The target is the ATP-dependent Clp protease adapter protein ClpS from Cyclonatronum.

Target sequence: MKTIQSPGDPVSKSLFQRFSGPQEYDPENEDSFGPAEEVKDKVEEPPRYVVYLLNDDYSTFDFVVHVLVSIFRKSVEDAIRITNEVHHKGKGVCGMYTRQIAETKIMLVEEASSSAGFPLRAVMEEA

Starting nanobody, numbered sequentially along the chain: DVQLQASGGGSVQAGGSLRLSCVASQNILLFIAIGWYRQVPGSQRERVALIMPYIIQYAGSVEGRFTISRDNAKNSIYLQMNNLKPEDSAVYYCRALADGIYWGQGTQVTVSS

Co-folded model of the target and the binder:
Amino acid sequence: MKTIQSPGDPVSKSLFQRFSGPQEYDPENEDSFGPAEEVKDKVEEPPRYVVYLLNDDYSTFDFVVHVLVSIFRKSVEDAIRITNEVHHKGKGVCGMYTRQIAETKIMLVEEASSSAGFPLRAVMEEA
Amino acid sequence: DVQLQASGGGSVQAGGSLRLSCVASQNILLFIAIGWYRQVPGSQRERVALIMPYIIQYAGSVEGRFTISRDNAKNSIYLQMNNLKPEDSAVYYCRALADGIYWGQGTQVTVSS
């Protein structure tokens, strides 16, 4: 991302509502009783997808931060950190979700980007 | 579910002004984006103005003549339209992007030459 640096306008936390973090699904805890190699479909967790934002040369820093806060429910501090990651590493992790939620997040990014005139994209990968 | 109520349309002579209002049923600070679109019969809706935190954008054809603003206490946005031209005649729609895309009902703007 070529950050067209916002004209000295740091993101004000007073303009963003605090939402829960990006935990649409918490994959951390499976049963704690060790691995049972039973073939039972009802004990398998659904596939999860990591969603990334991809760097581009035109989306502004402020727009990417706004997307991370409003769509991915990041704190302002985390959104700034992830925005820098996108800029410097070419992509940044936005969260991990079930397939349907990940698809919805990607659609929201596409619509926000199209509406604002930026080419910002999100993609998903099975985790 | 987001509901949007647009108002303020009407008829005006070229060079005149109108102000559109849109009231949302939810706190507009929680939206990803909110703004105004317009449509003439037989064409697709086109973006007129968009507001996000720290981002305001206009279609090139209205820049310098139209101003979008918001009043967070009233959950409202406004479109001040100055120096109106016949080509600004259209149905104007308020639109919000939140957990989906939401449209208000249209309000007609008619500009006579």
């Amino acid at each position: 991302m070529k950050t067209i640096q916002s004209p000295g306008d740091p993101v004000s936390k007073s303009l963003f509502q605090r939402f829960s973090g990006p935990q649409e699904y918490d994959p951390e805890n499976e049963d704690s009783f060790g691995p049972a190699e039973e073939v039972k479909d009802k004990v398998e967790e659904p596939p999860r997808y990591v969603v990334y934002l991809l760097n581009d040369d035109y989306s502004t820093f402020d727009f990417v931060v706004h997307v991370l806060v409003s769509i991915f429910r990041k704190s302002v501090e985390d959104a700034i950190r992830i925005t820098n990651e996108v800029h410097h590493k070419g992509k940044g992790v936005c969260g991990m979700y079930t397939r349907q939620i990940a698809e919805t997040k990607i659609m929201l990014v596409e619509e926000a980007s199209s509406s604002a005139g930026f080419p910002l994209r999100a993609v998903m990968e099975e985790a | 579910d987001v509901q949007l109520q647009a108002s303020g349309g009407g008829s005006v002579q070229a060079g005149g002004s109108l102000r559109l209002s849109c009231v949302a049923s939810q706190n507009i600070l929680l939206f990803i984006a909110i703004g105004w679109y317009r449509q003439v019969p037989g064409s697709q809706r086109e973006r007129v103005a968009l507001i996000m935190p720290y981002i305001i954008q206009y279609a090139g054809s209205v820049e310098g003549r139209f101003t979008i603003s918001r009043d967070n206490a009233k959950n409202s946005i406004y479109l001040q339209m100055n120096n109106l031209k016949p080509e600004d005649s259209a149905v104007y729609y308020c639109r919000a992007l939140a957990d989906g895309i939401y449209w208000g009902q249209g309000t007609q703007v008619t500009v006579s030459s």

All structures and outcomes here are computed predictions, and none has been checked by experiment.

Step 1 is Ile55Trp, in the binder's CDR2, where the isoleucine rests against the target's Phe63. With this edit, the predicted association with the target deteriorates sharply relative to the starting design, which remains the template. The variant cannot be placed on the target with confidence, so its contacts are unknown. A rigid indole may be too bulky for the space beside Phe63.

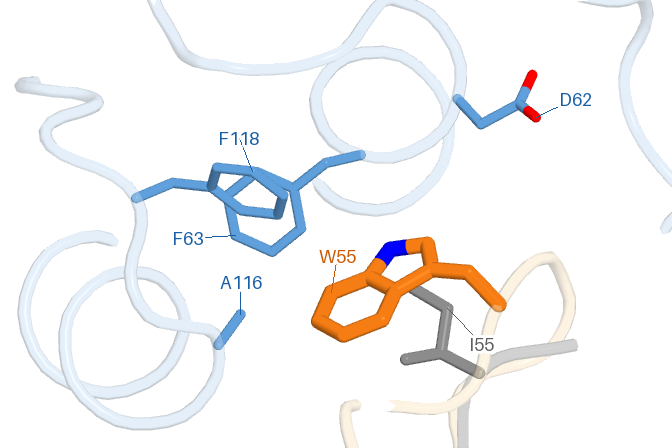
Ile55Trp near the target's Asp62, Phe63, Ala116 and Phe118, with the old side chain in gray, the new one in orange and target residues in blue. Each close-up shows one of several predicted models, with close polar atoms joined by dashes; the text follows the consensus of the predictions, so the two can differ.

Step 2 is Gln57Ile, also in CDR2. The glutamine lies against the target's Ala116 and hydrogen-bonds to its backbone. The predicted effect is strongly unfavorable for binding, and the edit is dropped. No reliable binding arrangement emerges. Isoleucine cannot make that hydrogen bond and branches close to the backbone, but the step does not show whether either difference is responsible.

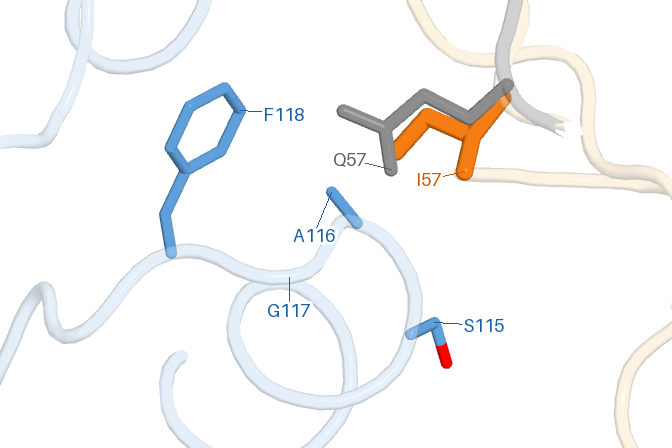
Gln57Ile overlaid on the template's pose, with the target's Ser115, Ala116, Gly117 and Phe118.

Step 3, Ile55Thr, puts a smaller, polar residue in place of the binder isoleucine that meets the target's Phe63. The binder is predicted to hold the target far less firmly, so Ile55 stays. Its placement is again uncertain. Threonine keeps the branched shape but offers less nonpolar surface, which suggests that the aromatic ring needs a well-fitted hydrophobic partner.

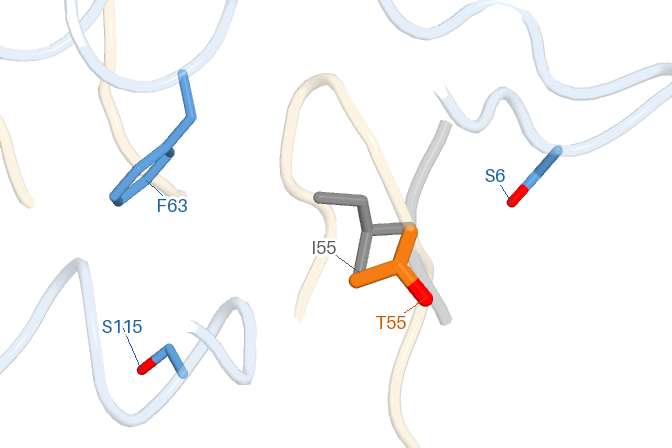
Ile55Thr with the target's Ser6, Phe63 and Ser115.

Step 4 is Tyr54Lys, at a CDR2 position where the tyrosine only grazes the target's Asp62. The edit is predicted to make the binder more potent at binding than the template, and this variant becomes the new template. The lysine also only grazes Asp62 in this model, so direct contact does not explain the gain. A positive charge near the carboxylate plausibly helps, since electrostatic attraction does not require close packing.

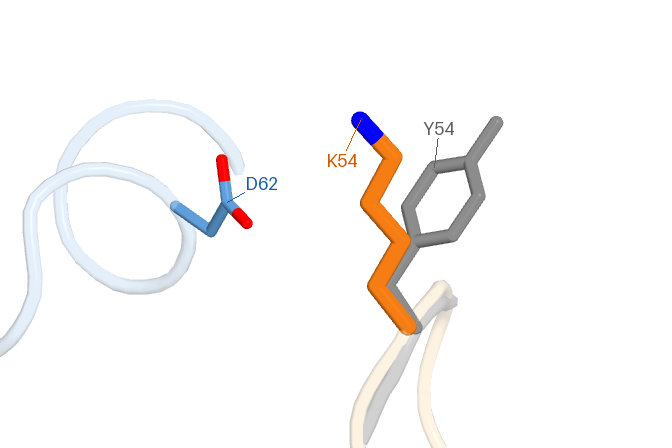
Tyr54Lys beside the target's Asp62, with the earlier binder overlaid on the variant's pose.

Step 5 is Pro53Leu. This CDR2 proline sits against His66, on a target helix. The substitution reduces predicted affinity and is not kept. Although larger, the leucine makes only a glancing contact with His66. Proline's compact ring may suit the histidine better, and its restricted backbone may help hold the loop in shape.

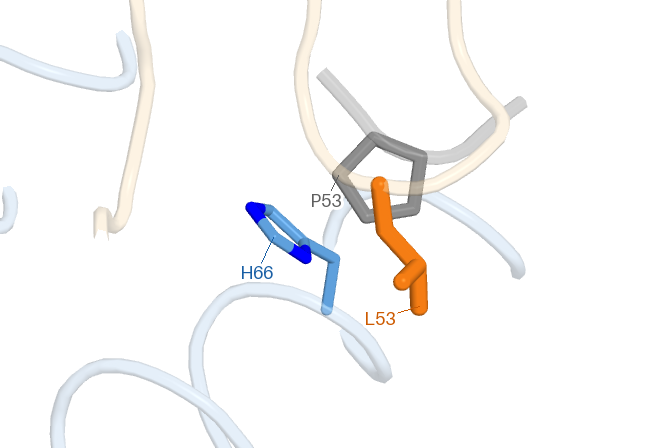
Pro53Leu beside the target's His66.

Step 6, Pro53Met, gives the same binder position, next to the target's His66, a long and flexible side chain. The modelled association deteriorates greatly, and the template is unchanged. Methionine does lie against His66, but the binder settles differently on the target. Touching the histidine is apparently not enough, which points to a role for proline in shaping the loop.

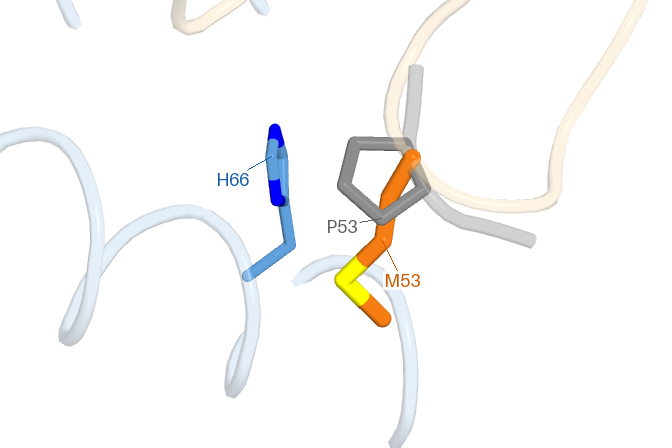
Pro53Met beside the target's His66.

Step 7 is Leu29Ser, in CDR1, where the leucine has no consistent contact with the target. The computed effect is strongly unfavorable for binding, so Leu29 stays. The serine has no consistent contact either, and the interface offers no explanation. Leucine may support the conformation of CDR1, whose Ile32 does meet the target.

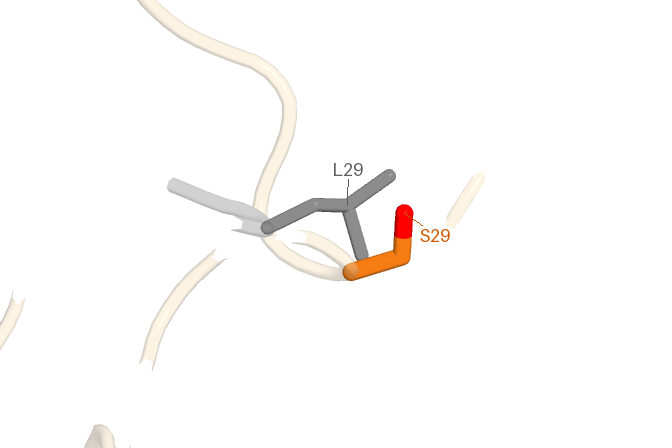
Leu29Ser, with no target residue close enough to be drawn.

Step 8 is Arg95Tyr, in CDR3. The arginine lies along the target's Glu111 and forms a salt bridge with it. With tyrosine here, the binder is expected to hold the target much less firmly, and the edit is discarded. The model finds no dependable placement for the variant. A neutral ring cannot replace the charge pairing, so the likely cost is leaving Glu111 without its partner.

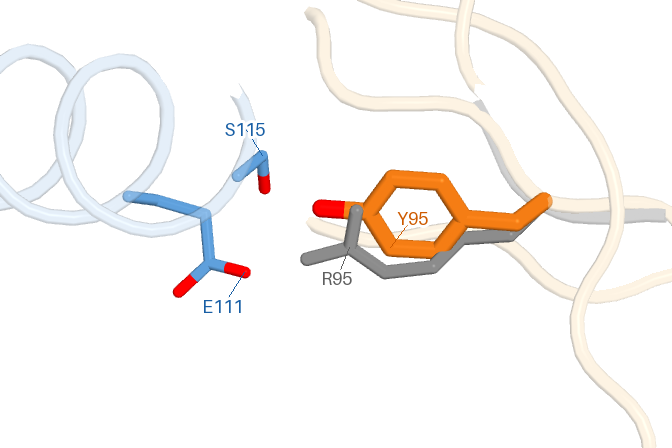
Arg95Tyr overlaid on the template's pose, with the target's Glu111 and Ser115.

Step 9 is Leu50Tyr. This CDR2 leucine covers the target's Ser115 and Ala116, at the end of a helix. The edit is predicted to render the binder far less potent at binding than the template and is not carried forward. Tyrosine reaches Ser115 but loses Ala116. These small target residues probably bring the helix close to the binder, leaving little room for an aromatic ring.

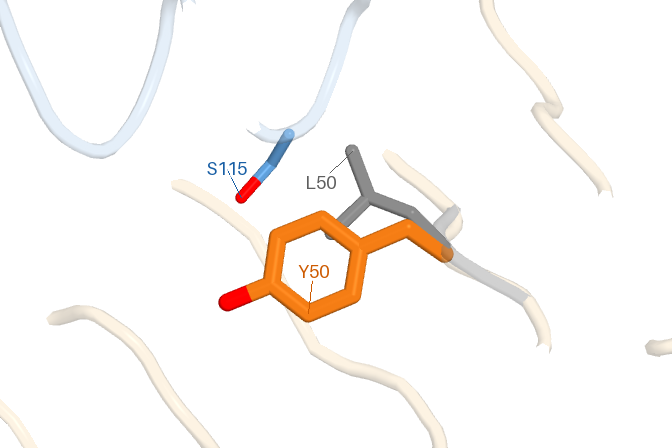
Leu50Tyr beside the target's Ser115, with the template overlaid on the variant's pose.

Step 10, Ile55Phe, offers the target's Phe63 an aromatic partner in place of the binder isoleucine it touches. The substitution greatly reduces predicted affinity, and the template keeps Ile55. No trustworthy model of the complex results. Together with tryptophan and threonine, this suggests that the position needs a particular aliphatic shape as well as hydrophobicity.

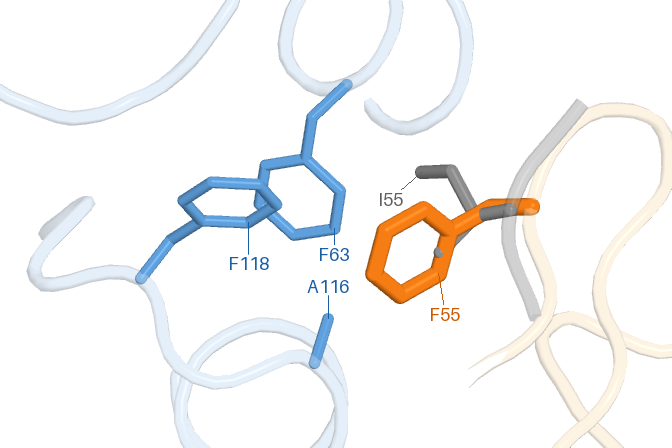
Ile55Phe overlaid on the template's pose, with the target's Phe63, Ala116 and Phe118.

Step 11 is Leu50Asn, which replaces the binder leucine over the target's Ser115 and Ala116 with a polar residue of similar size. The predicted association improves, and the template now carries Tyr54Lys+Leu50Asn. Asn50 touches Ser115 but not Ala116, and the binder's Met52 now reaches Ser115 too. Meanwhile, the binder's Arg47 and Gln57 lose their hydrogen bonds to the backbone of the target's Ser115 and Ala116, respectively, and its Arg95 no longer lies closely along the target's Glu111. Given these losses, the contacts alone do not account for the gain. A compact amide may suit the polar helix end better than leucine or tyrosine does.

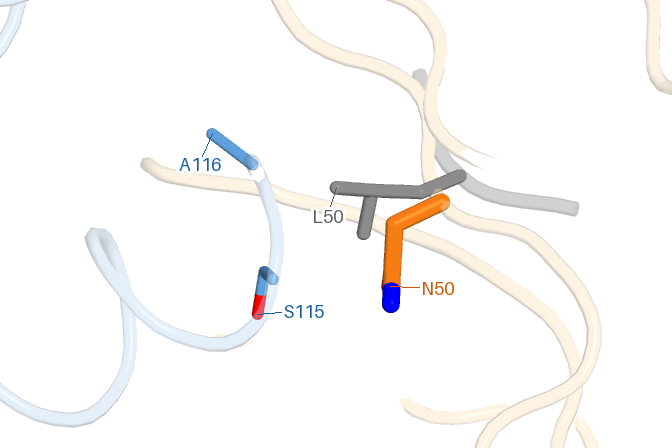
Leu50Asn with the target's Ser115 and Ala116.

Step 12 is Gln57Leu. In the current template, the binder's glutamine still touches the target's Ala116 but no longer hydrogen-bonds to it. The predicted effect is favorable for binding, and the edit joins the template. Leucine keeps the Ala116 contact, and the binder's Asn50 gains a hydrogen bond to the backbone of the target's Ser115. A nonpolar side chain plausibly suits alanine's methyl group once the amide has no bond to make there. The contrast with isoleucine in step 2 could reflect the different branching or the different template, in which glutamine still had its bond.

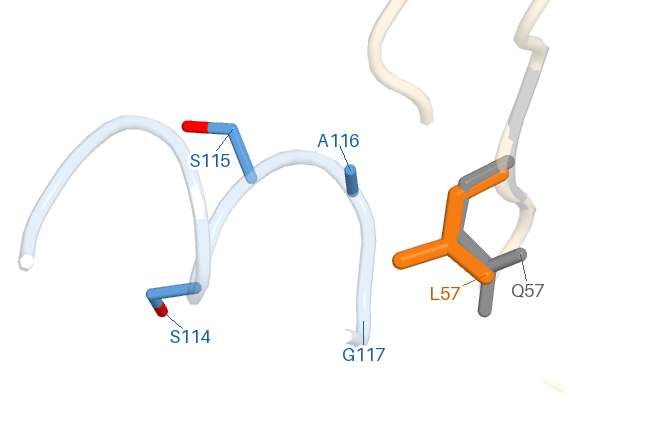
Gln57Leu with the target's Ser114, Ser115, Ala116 and Gly117, the earlier binder overlaid on the variant's pose.

Step 13 tries Ile55Phe on this template, where the binder's isoleucine touches both Phe63 and Ala116 of the target. The binder is predicted to hold the target less firmly, so Ile55 is retained. This time a pose is obtained, though a displaced one, with the ring against the target's Asp62, Phe63 and Phe118 and away from Ala116. The binder's Met52 trades the target's His66 for Ala112, and its Asn50 loses the hydrogen bond to Ser115. The ring seems to find its new contacts at the expense of its neighbors' fit.

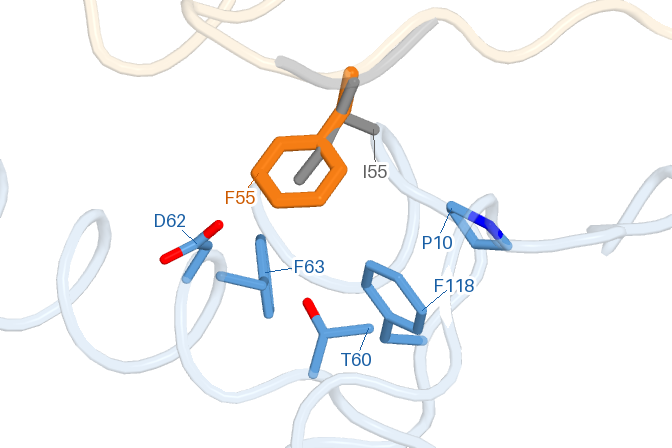
Ile55Phe with the target's Asp62, Phe63 and Phe118 among nearby residues, the template overlaid on the variant's pose.

Step 14, Asn50Leu, restores the original binder residue where asparagine now touches the target's Ser115 and hydrogen-bonds to its backbone. The reversal is expected to make the binder far less potent at binding than the template, and Asn50 stays. The binder repositions, with leucine covering the target's Ser115 and Ala116. The binder's Arg47 regains its bond to the Ser115 backbone and its Arg95 lies along the target's Glu111 again, while its Met52 leaves Ser115. Recovering these earlier contacts apparently does not make up for losing the arrangement that asparagine supports.

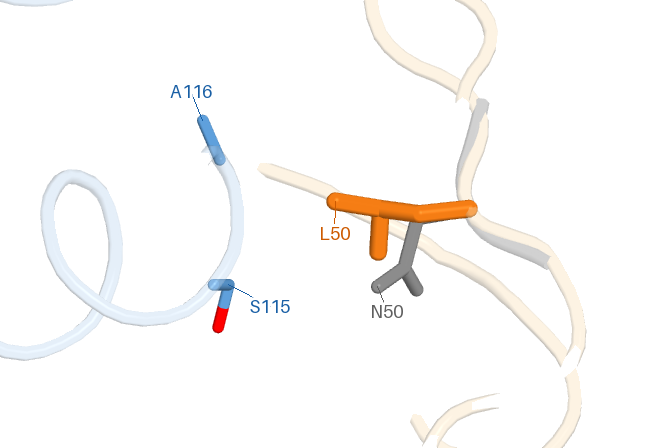
Asn50Leu with the target's Ser115 and Ala116, the template overlaid on the variant's pose.

Step 15 tries Pro53Leu on the current template, whose proline still rests on the target's His66. The substitution sharply reduces computed affinity and is dropped. Leucine keeps the His66 contact, the binder's Met52 reaches the target's Ala112, and its Ile101 reaches the target's Met107. However, Met52 loses the target's Ser115, and the binder's Asn50 loses its hydrogen bond there. These changes along CDR2 fit the idea that proline positions the surrounding residues.

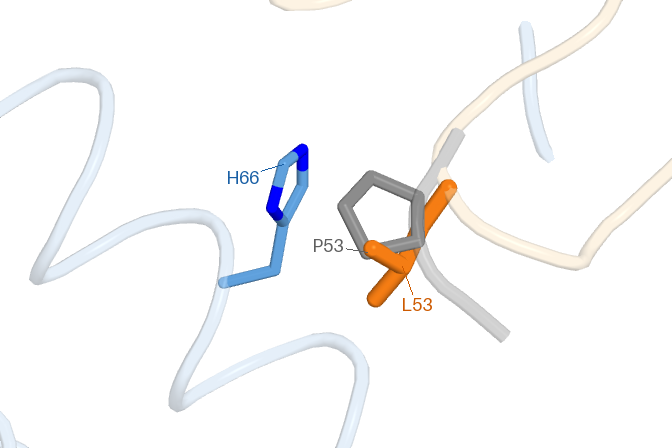
Pro53Leu in the current template, beside the target's His66.

Step 16 is Lys54Tyr, another return to a starting residue. In this template, the binder's lysine lies against the target's Asp62 and forms a salt bridge with it. With tyrosine, the predicted association deteriorates, so Lys54 is kept. The ring only brushes Asp62 and has no charge to pair with it. This agrees with step 4 and strengthens the electrostatic reading of that result.

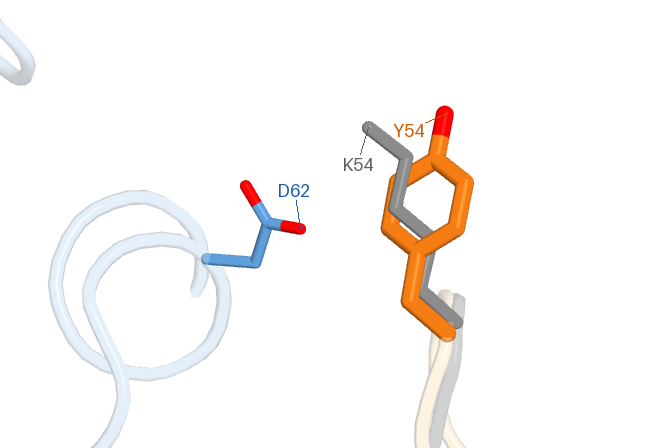
Lys54Tyr beside the target's Asp62.

Step 17 is Ala33Asp, in CDR1, where the alanine makes only light contact with the target's Ser115. The predicted effect is strongly unfavorable for binding, and the template stays as it is. Aspartate hydrogen-bonds to Ser115, but the binder moves. The backbones of its Leu30 and Phe31 bond to the target's Ser70 and His66, respectively, and its Ile32 rests against His66 but loses its backbone bond to it. The binder's Asn50 loses Ser115 altogether. The carboxylate probably displaces Asn50 from the serine, and it may be costly to bury.

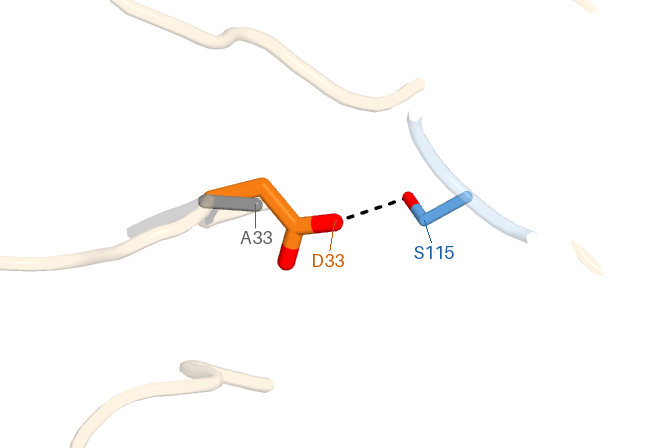
Ala33Asp beside the target's Ser115, with the template overlaid on the variant's pose.

The best design overall carries Leu50Asn+Tyr54Lys+Gln57Leu, all in CDR2. It is predicted to bind far better than the starting nanobody, and its interface is modelled with confidence.

Final sequence: DVQLQASGGGSVQAGGSLRLSCVASQNILLFIAIGWYRQVPGSQRERVANIMPKIILYAGSVEGRFTISRDNAKNSIYLQMNNLKPEDSAVYYCRALADGIYWGQGTQVTVSS

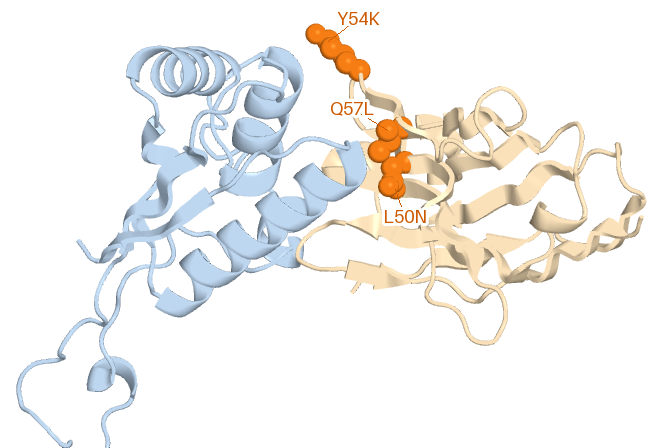
The final complex, with the target in pale blue, the binder in pale orange and the side chains that differ from the start as orange spheres.

On this target, the predictions favor a fitted nonpolar surface flanked by positive charges. The binder's Met52 spans the target's Phe63, His66, Ser115 and Ala116. Beside it, the favored residues are isoleucine at binder position 55, against Phe63 and Ala116, leucine at 57, against Ala116, and proline at 53, against His66. The target's acidic residues call for basic partners, with the binder's Lys54 at Asp62 and its Arg95 at Glu111. The target's Ser115 is best served by a compact amide at binder position 50 that can bond to its backbone, with Arg95 also bonding to this serine.

Other modelled contacts, like those of Met52, were never tested by an edit. The binder's Ile32 touches the target's Ile71 and Leu108, and its backbone bonds to His66. The binder's Leu97 covers the target's Leu108, Glu111 and Ala112, its Ile101 meets Glu111, and its Arg47 bonds to the backbone of the target's Ser114.

The predictions argue against aromatic rings at binder positions 50, 54, 55 and 95, threonine at 55, aspartate at 33, and leucine or methionine in place of Pro53. Isoleucine at 57 is disfavored on the starting design, and Leu29 is worth keeping even without a consistent target contact. Above all, they favor preserving the fit of CDR2 around the target's Ser115, since new contacts elsewhere do not compensate when Asn50 loses its hydrogen bond.